User: What surface does this nanobody cover on its target, the sublancin immunity protein SunI-like PH domain-containing protein from Bacillaceae?

Target: MEPKVIDDGQNIIIKWQFSKIVIPSEGIKEVLSDDTYGGNDPKALRIGFPYGSTDRVLLRTNEGNYLIYTSNPHTITKKLKKYVQ

Starting nanobody: QVQLQESGGGLVQPGGSLRLSCAASGSTISNYHVGWYRQVPGKERELVATIDTGGRTVFADSARGRFTISRGNAKNTVYLQMNNLKPEDTAVYYCWSQNVYNLWDQTWGQGTQVTVSS

This is the structural model for those sequences.
Amino acid sequence: MEPKVIDDGQNIIIKWQFSKIVIPSEGIKEVLSDDTYGGNDPKALRIGFPYGSTDRVLLRTNEGNYLIYTSNPHTITKKLKKYVQ
Amino acid sequence: QVQLQESGGGLVQPGGSLRLSCAASGSTISNYHVGWYRQVPGKERELVATIDTGGRTVFADSARGRFTISRGNAKNTVYLQMNNLKPEDTAVYYCWSQNVYNLWDQTWGQGTQVTVSS
Repeated sequence: MEPKVIDDGQNIIIKWQFSKIVIPSEGIKEVLSDDTYGGNDPKALRIGFPYGSTDRVLLRTNEGNYLIYTSNPHTITKKLKKYVQ
Repeated sequence: QVQLQESGGGLVQPGGSLRLSCAASGSTISNYHVGWYRQVPGKERELVATIDTGGRTVFADSARGRFTISRGNAKNTVYLQMNNLKPEDTAVYYCWSQNVYNLWDQTWGQGTQVTVSS
């Protein structure tokens, strides 16, 4: 099961398994696809299971970084980038 | 909350084998996805192998066919068997876990060095 990213206008809600993360949309700073992100940031909260793929979306926010594993990185990136200040 | 301690790293010749262990404490790992990542200095930490709560495994392309991951839930331990080791496998190997009921409960071990050199 992949993470689900829901946009309700004021918040980005990321659901996976039995958990959810709520991120204010105004707090989104940067959205990067899995290509050249060379950070050694062990503090980034990993969301999802890395099923046979290294497709990642790095989401930087006021409260920290999230690394989202998805088979649909373009869809998630497009959804989130409209909030990048 | 779970705490992870790796062991089994060391120096090995090309073509050799090592078995890494990751002992968990503080909670049972039965409700955790668990796995191994590795890191070469100056590069990002990369997936090696993971095993989910149902036993489904994922391997990086570089590890597929050479490495095996297993969990011993009775011993609260995760194992990585590494065969036919190559110099490019040289890295610090980190055990990782994530609670399926609480995403904020993610834990890394301190790492164990694997060096593949003649």

Advisor: It covers strands bearing the target's Trp16, Ser19, Ile21, Leu45 and Arg46, plus loops carrying Gln17, Phe18, Phe49, Pro50 and Tyr51. The nanobody's CDR3 lies against the strands and Phe18, while CDR2 meets the Phe49 loop. Numbering is sequential along each chain, not by an antibody scheme. All structures and binding effects here are computed rather than measured.

User: The binder's Asp52, in CDR2, rests against target Phe49. After D52P, does the nanobody bind more or less avidly?

Advisor: Apparently neither; predicted binding looks unchanged, so the starting design remains our baseline. The mutant has no reliable pose, which leaves proline's contacts unknown.

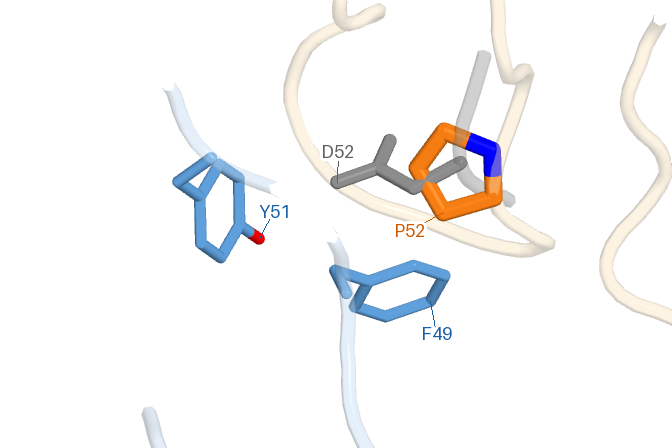
D52P near target Phe49 and Tyr51, with the old side chain gray, the new one orange and target residues blue. Dashes in these pictures mark polar contacts in a single prediction; the text counts only contacts that most of the models share.

User: Tyr101 in CDR3 touches target Phe18 and makes a backbone hydrogen bond to Ser19. Tell me if Y101L compromises binding.

Advisor: No, predicted binding is intact, though no better, and the baseline stays. Leucine keeps the Phe18 contact without the hydrogen bond, suggesting that an aromatic ring is dispensable here.

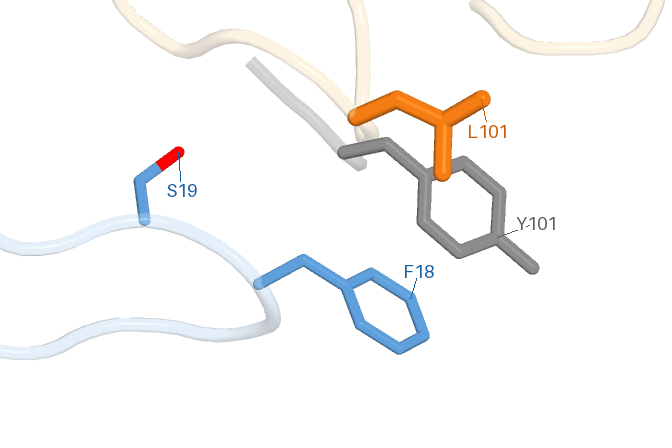
Y101L beside target Phe18 and Ser19.

User: Gln98 in CDR3 hydrogen-bonds to the backbone of target Arg46. What would you expect from Q98L?

Advisor: Expect stronger binding, probably. Leucine gives up that bond and settles against target Trp16. Covering the indole ring with a nonpolar side chain is plausibly worth more than a hydrogen bond that water could also supply. Q98L joins the baseline.

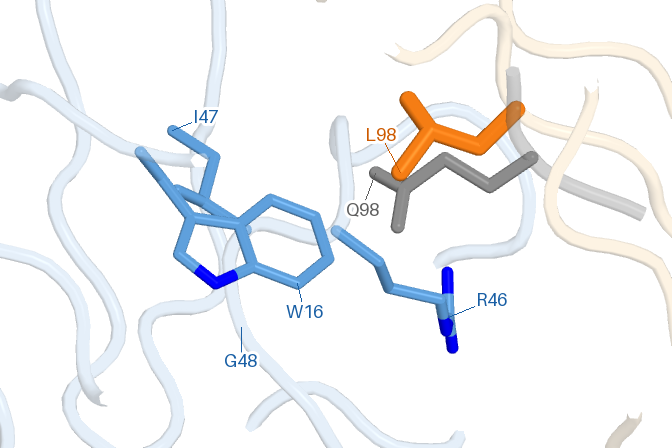
Q98L among target Trp16, Arg46, Ile47 and Gly48.

User: Val58 in CDR2 leans on target Tyr51. After V58G, is binding more or less avid?

Advisor: Neither, according to the predictions, so valine stays. Glycine only grazes target Tyr51 and Gly52, but binder Leu47 now reaches target Gly52, binder Thr50 meets target Pro50, and binder Asp52 hydrogen-bonds to Tyr51. These gains may offset the missing side chain and a lost backbone bond between binder Val100 and target Phe18.

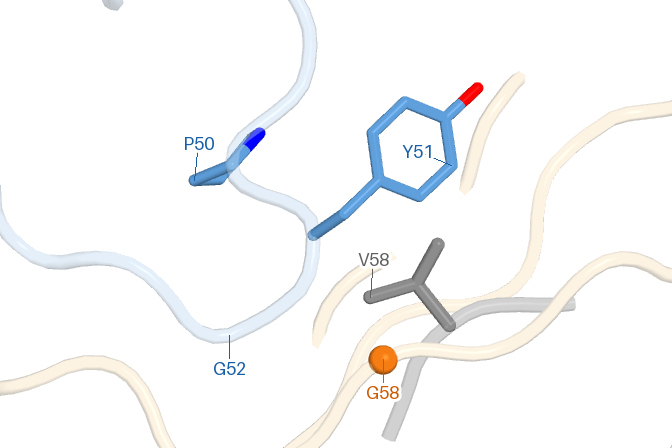
V58G near target Pro50, Tyr51 and Gly52.

User: The binder's Asp52 still sits against target Phe49. Tell me if D52G compromises binding.

Advisor: Yes, predicted binding is severely compromised, and the mutation is dropped. No trustworthy pose emerges. Since proline is tolerated here in the starting design, the trouble may be glycine's flexibility loosening CDR2 more than the loss of charge.

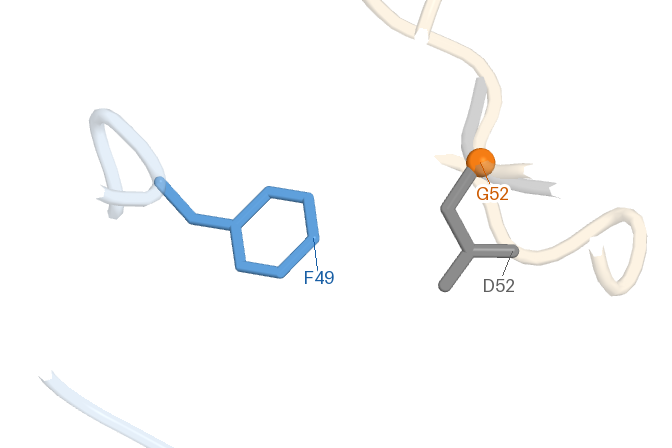
D52G overlaid on the baseline's pose, beside target Phe49.

User: Val100 in CDR3 contacts target Gln17 and Phe18, bonding backbone to backbone with the latter. What would you expect if V100F were applied?

Advisor: Expect roughly unchanged binding. Phenylalanine touches the same residues, with a backbone hydrogen bond now to Gln17, and binder Leu103 gains contact with target Leu45 and Ile47. The ring seems to fit without adding much, so the baseline keeps valine.

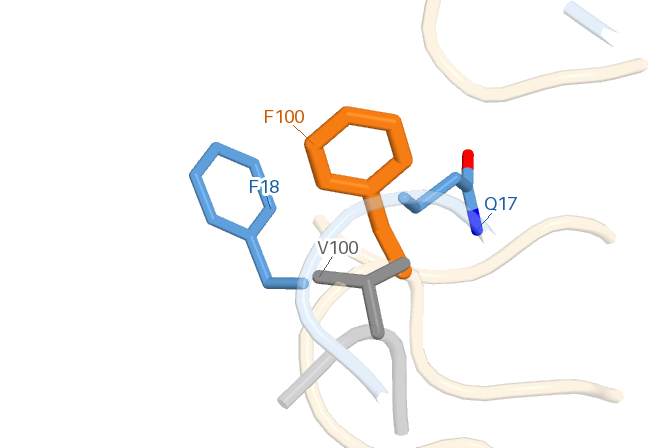
V100F beside target Gln17 and Phe18.

User: Gln106 in CDR3 lies against target Leu45 and Arg46 and hydrogen-bonds to the Arg46 backbone. After Q106L, does the nanobody bind more or less avidly?

Advisor: Far less avidly, the predictions suggest, and glutamine stays. The mutant cannot be placed with confidence. Leucine's side chain cannot form hydrogen bonds, so it may remove an anchor for this end of CDR3.

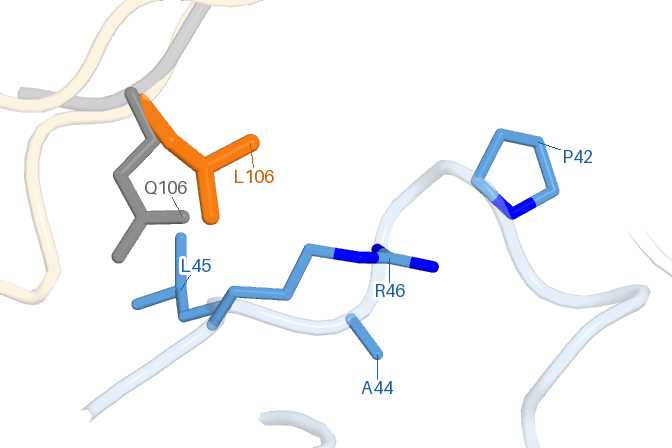
Q106L overlaid on the baseline's pose, near target Pro42, Leu45 and Arg46.

User: His33 in CDR1 touches target Phe49 in the baseline. Tell me if H33N compromises binding.

Advisor: It doesn't; it strengthens predicted binding, and H33N is carried forward. Asparagine hydrogen-bonds to target Gln17. Binder Leu103 also picks up target Lys20 and Ile47, while binder Asp52 leaves Phe49. The smaller polar side chain may suit Gln17 while letting CDR3 settle closer.

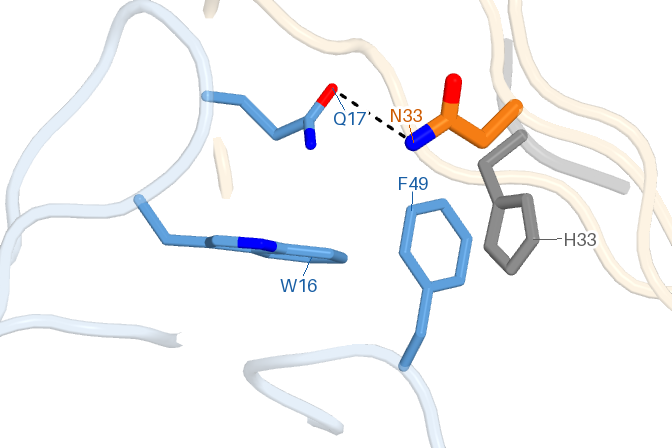
H33N among target Trp16, Gln17 and Phe49.

User: The binder's Tyr101 rests on target Phe18. What would you expect from Y101M?

Advisor: Expect much weaker binding, likely, so tyrosine stays. There is no dependable pose to explain it. Leucine is tolerated on an earlier baseline, so losing the ring is probably not the whole cause; perhaps flexible, unbranched methionine offers Phe18 a less defined surface.

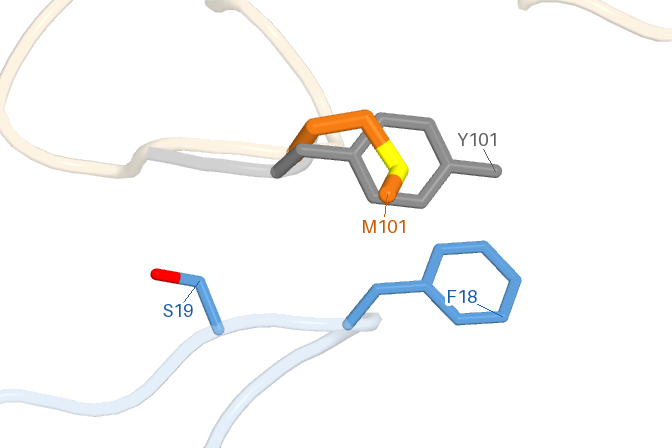
Y101M beside target Phe18 and Ser19.

User: Trp104 in CDR3 covers target Ile21 and Leu45. After W104R, does the nanobody bind more or less avidly?

Advisor: More avidly, it seems from the predictions. Arginine keeps both contacts and adds a salt bridge to target Glu63 and a hydrogen bond to target Tyr66. Its hydrocarbon stem apparently serves the nonpolar patch while its charged tip reaches the polar rim. W104R enters the baseline.

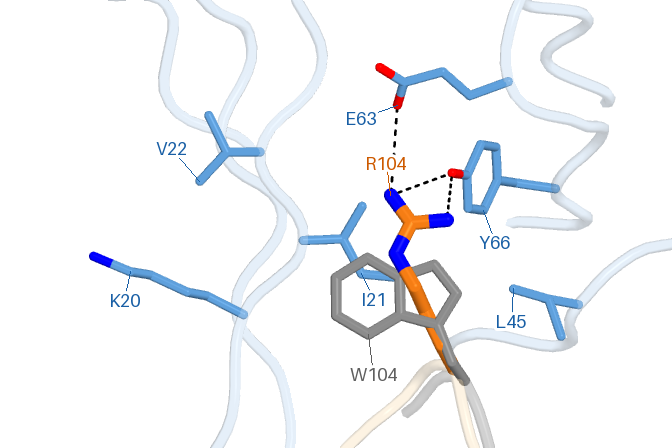
W104R among target Ile21, Leu45, Glu63 and Tyr66.

User: The binder's Asp52 now has no consistent contact with the target. Tell me if D52G compromises binding on this baseline.

Advisor: Yes, predicted binding again falls sharply, with no reliable pose, and aspartate is retained. A residue can evidently matter without steadily touching the target, possibly by helping its loop hold its shape.

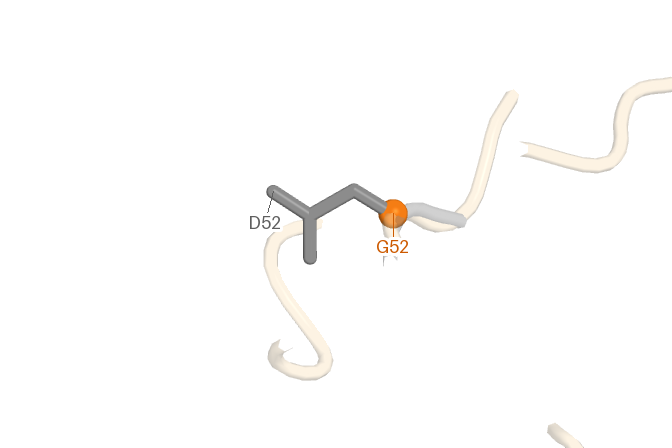
D52G overlaid on the baseline's pose, with no target residue close enough to draw.

User: Leu103 in CDR3 nestles among target Trp16, Gln17, Ser19, Lys20, Ile21 and Ile47, with a backbone hydrogen bond to Ser19. What would you expect from L103F?

Advisor: Expect far weaker binding, likely. Phenylalanine keeps the hydrogen bond but loses Gln17 and Ile47, and binder Trp96 parts from target Phe49. The broad, flat ring probably fits this pocket poorly and disturbs the packing around it. Leucine stays.

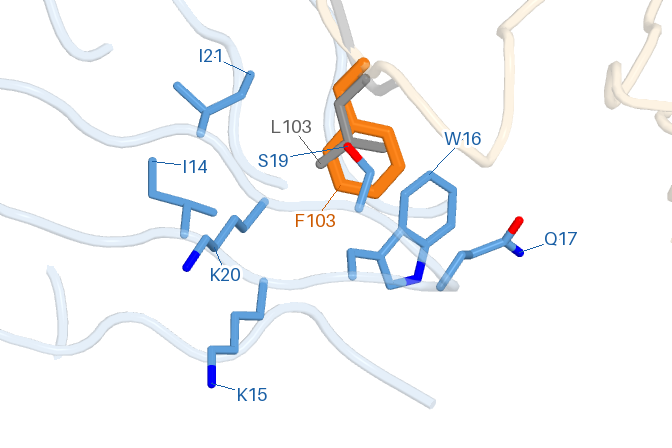
L103F among target Trp16, Gln17, Ser19, Lys20 and Ile21.

User: And after L103Y, replacing the same leucine in that pocket, is binding more or less avid?

Advisor: Much less avid, by prediction, so the baseline holds. Tyrosine retains most of the packing and hydrogen-bonds to the backbone of target Trp16 and Gln17. However, the bond to target Ser19 disappears, as do binder Val100's backbone bond to target Phe18 and binder Trp96's contact with target Phe49. New hydrogen bonds seem unable to repay the cost of accommodating a ring.

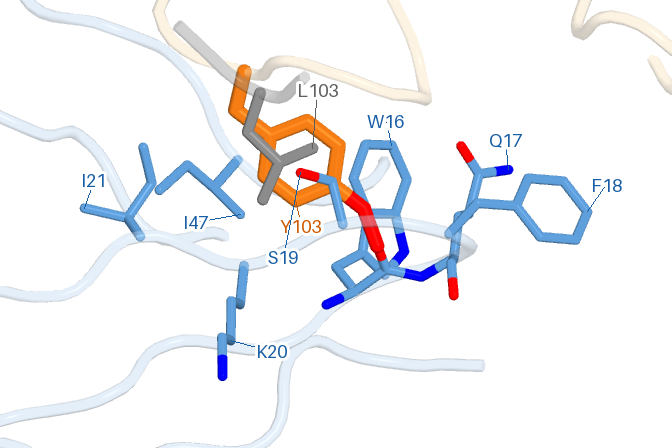
L103Y among target Trp16, Gln17, Ser19, Ile21 and Ile47.

User: Tell me if L103K, at that same site against target Trp16, Ile21 and Ile47, compromises binding.

Advisor: Yes, heavily, in the predictions, and leucine is kept. The mutant's placement is uncertain, but burying a charge among those nonpolar side chains would probably be costly.

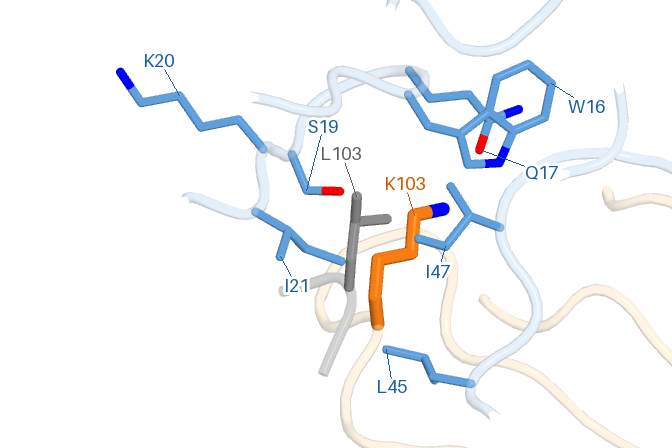
L103K near target Trp16, Ile21, Leu45 and Ile47.

User: The binder's Tyr101 now touches target Phe18 and has its backbone hydrogen bond to Ser19. What would you expect from Y101H?

Advisor: Expect about the same binding. Histidine preserves both interactions, so its smaller ring seems an adequate partner for Phe18. With no clear gain, the baseline keeps tyrosine.

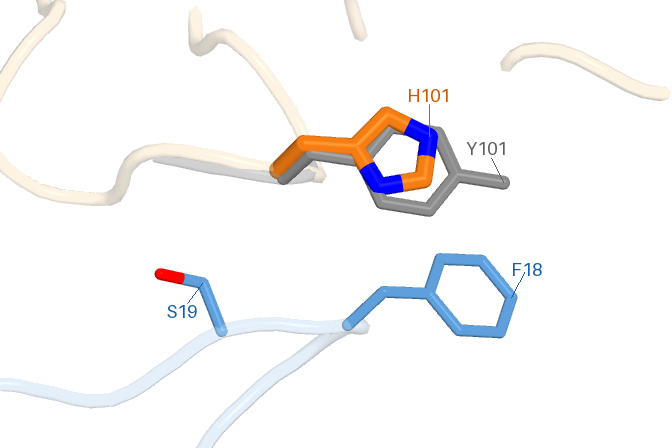
Y101H beside target Phe18 and Ser19.

User: The binder's Leu98 presses against target Trp16. After L98K, does the nanobody bind more or less avidly?

Advisor: Far less avidly, as modelled, so leucine remains. Lysine trades Trp16 for hydrogen bonds to the backbone of target Arg46 and Gly48. Binder Asp52 regains target Phe49, but binder Trp96 loses it, and binder Leu103 loses target Gln17 and Ile47. As with glutamine here, polar bonds appear a poor substitute for nonpolar packing, and a partly buried charge may add to the cost.

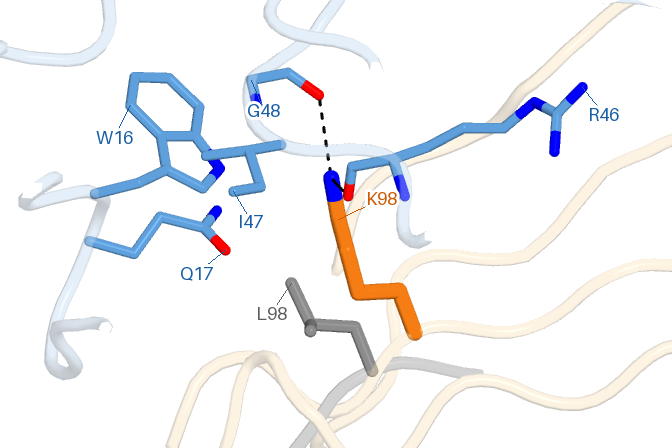
L98K among target Trp16, Arg46, Ile47 and Gly48.

User: Which design comes out best overall?

Advisor: The one carrying Q98L, H33N and W104R. It is predicted to bind far better than the starting nanobody, with moderate confidence in the modelled interface.

Final nanobody: QVQLQESGGGLVQPGGSLRLSCAASGSTISNYNVGWYRQVPGKERELVATIDTGGRTVFADSARGRFTISRGNAKNTVYLQMNNLKPEDTAVYYCWSLNVYNLRDQTWGQGTQVTVSS

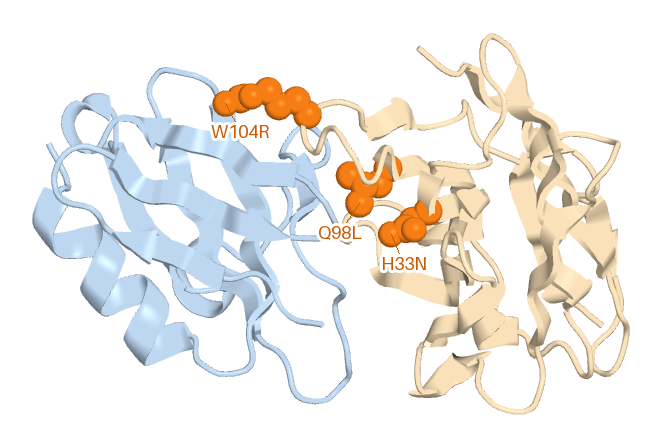
The final complex, with the target pale blue, the binder pale orange and the side chains changed by H33N, Q98L and W104R as orange spheres.

User: So what does this target want from a binder?

Advisor: The predictions favor an interface carried mainly by CDR3, with a nonpolar center and polar partners around it. At the center, they favor leucine at binder position 98, against target Trp16, and at 103, among target Trp16, Ile21 and Ile47. Around these, they favor binder Arg104 reaching target Glu63 and Tyr66, binder Gln106 bonding to the backbone of target Arg46, and binder Asn33 meeting target Gln17.

There is more freedom elsewhere on the binder. Position 58 tolerates glycine, 100 accepts phenylalanine, and 101 can meet target Phe18 with tyrosine, histidine or leucine. The changes to avoid, on these predictions, are phenylalanine or tyrosine at 103, lysine at 98 or 103, leucine at 106, methionine at 101, and glycine at 52, even when that position makes no steady contact with the target.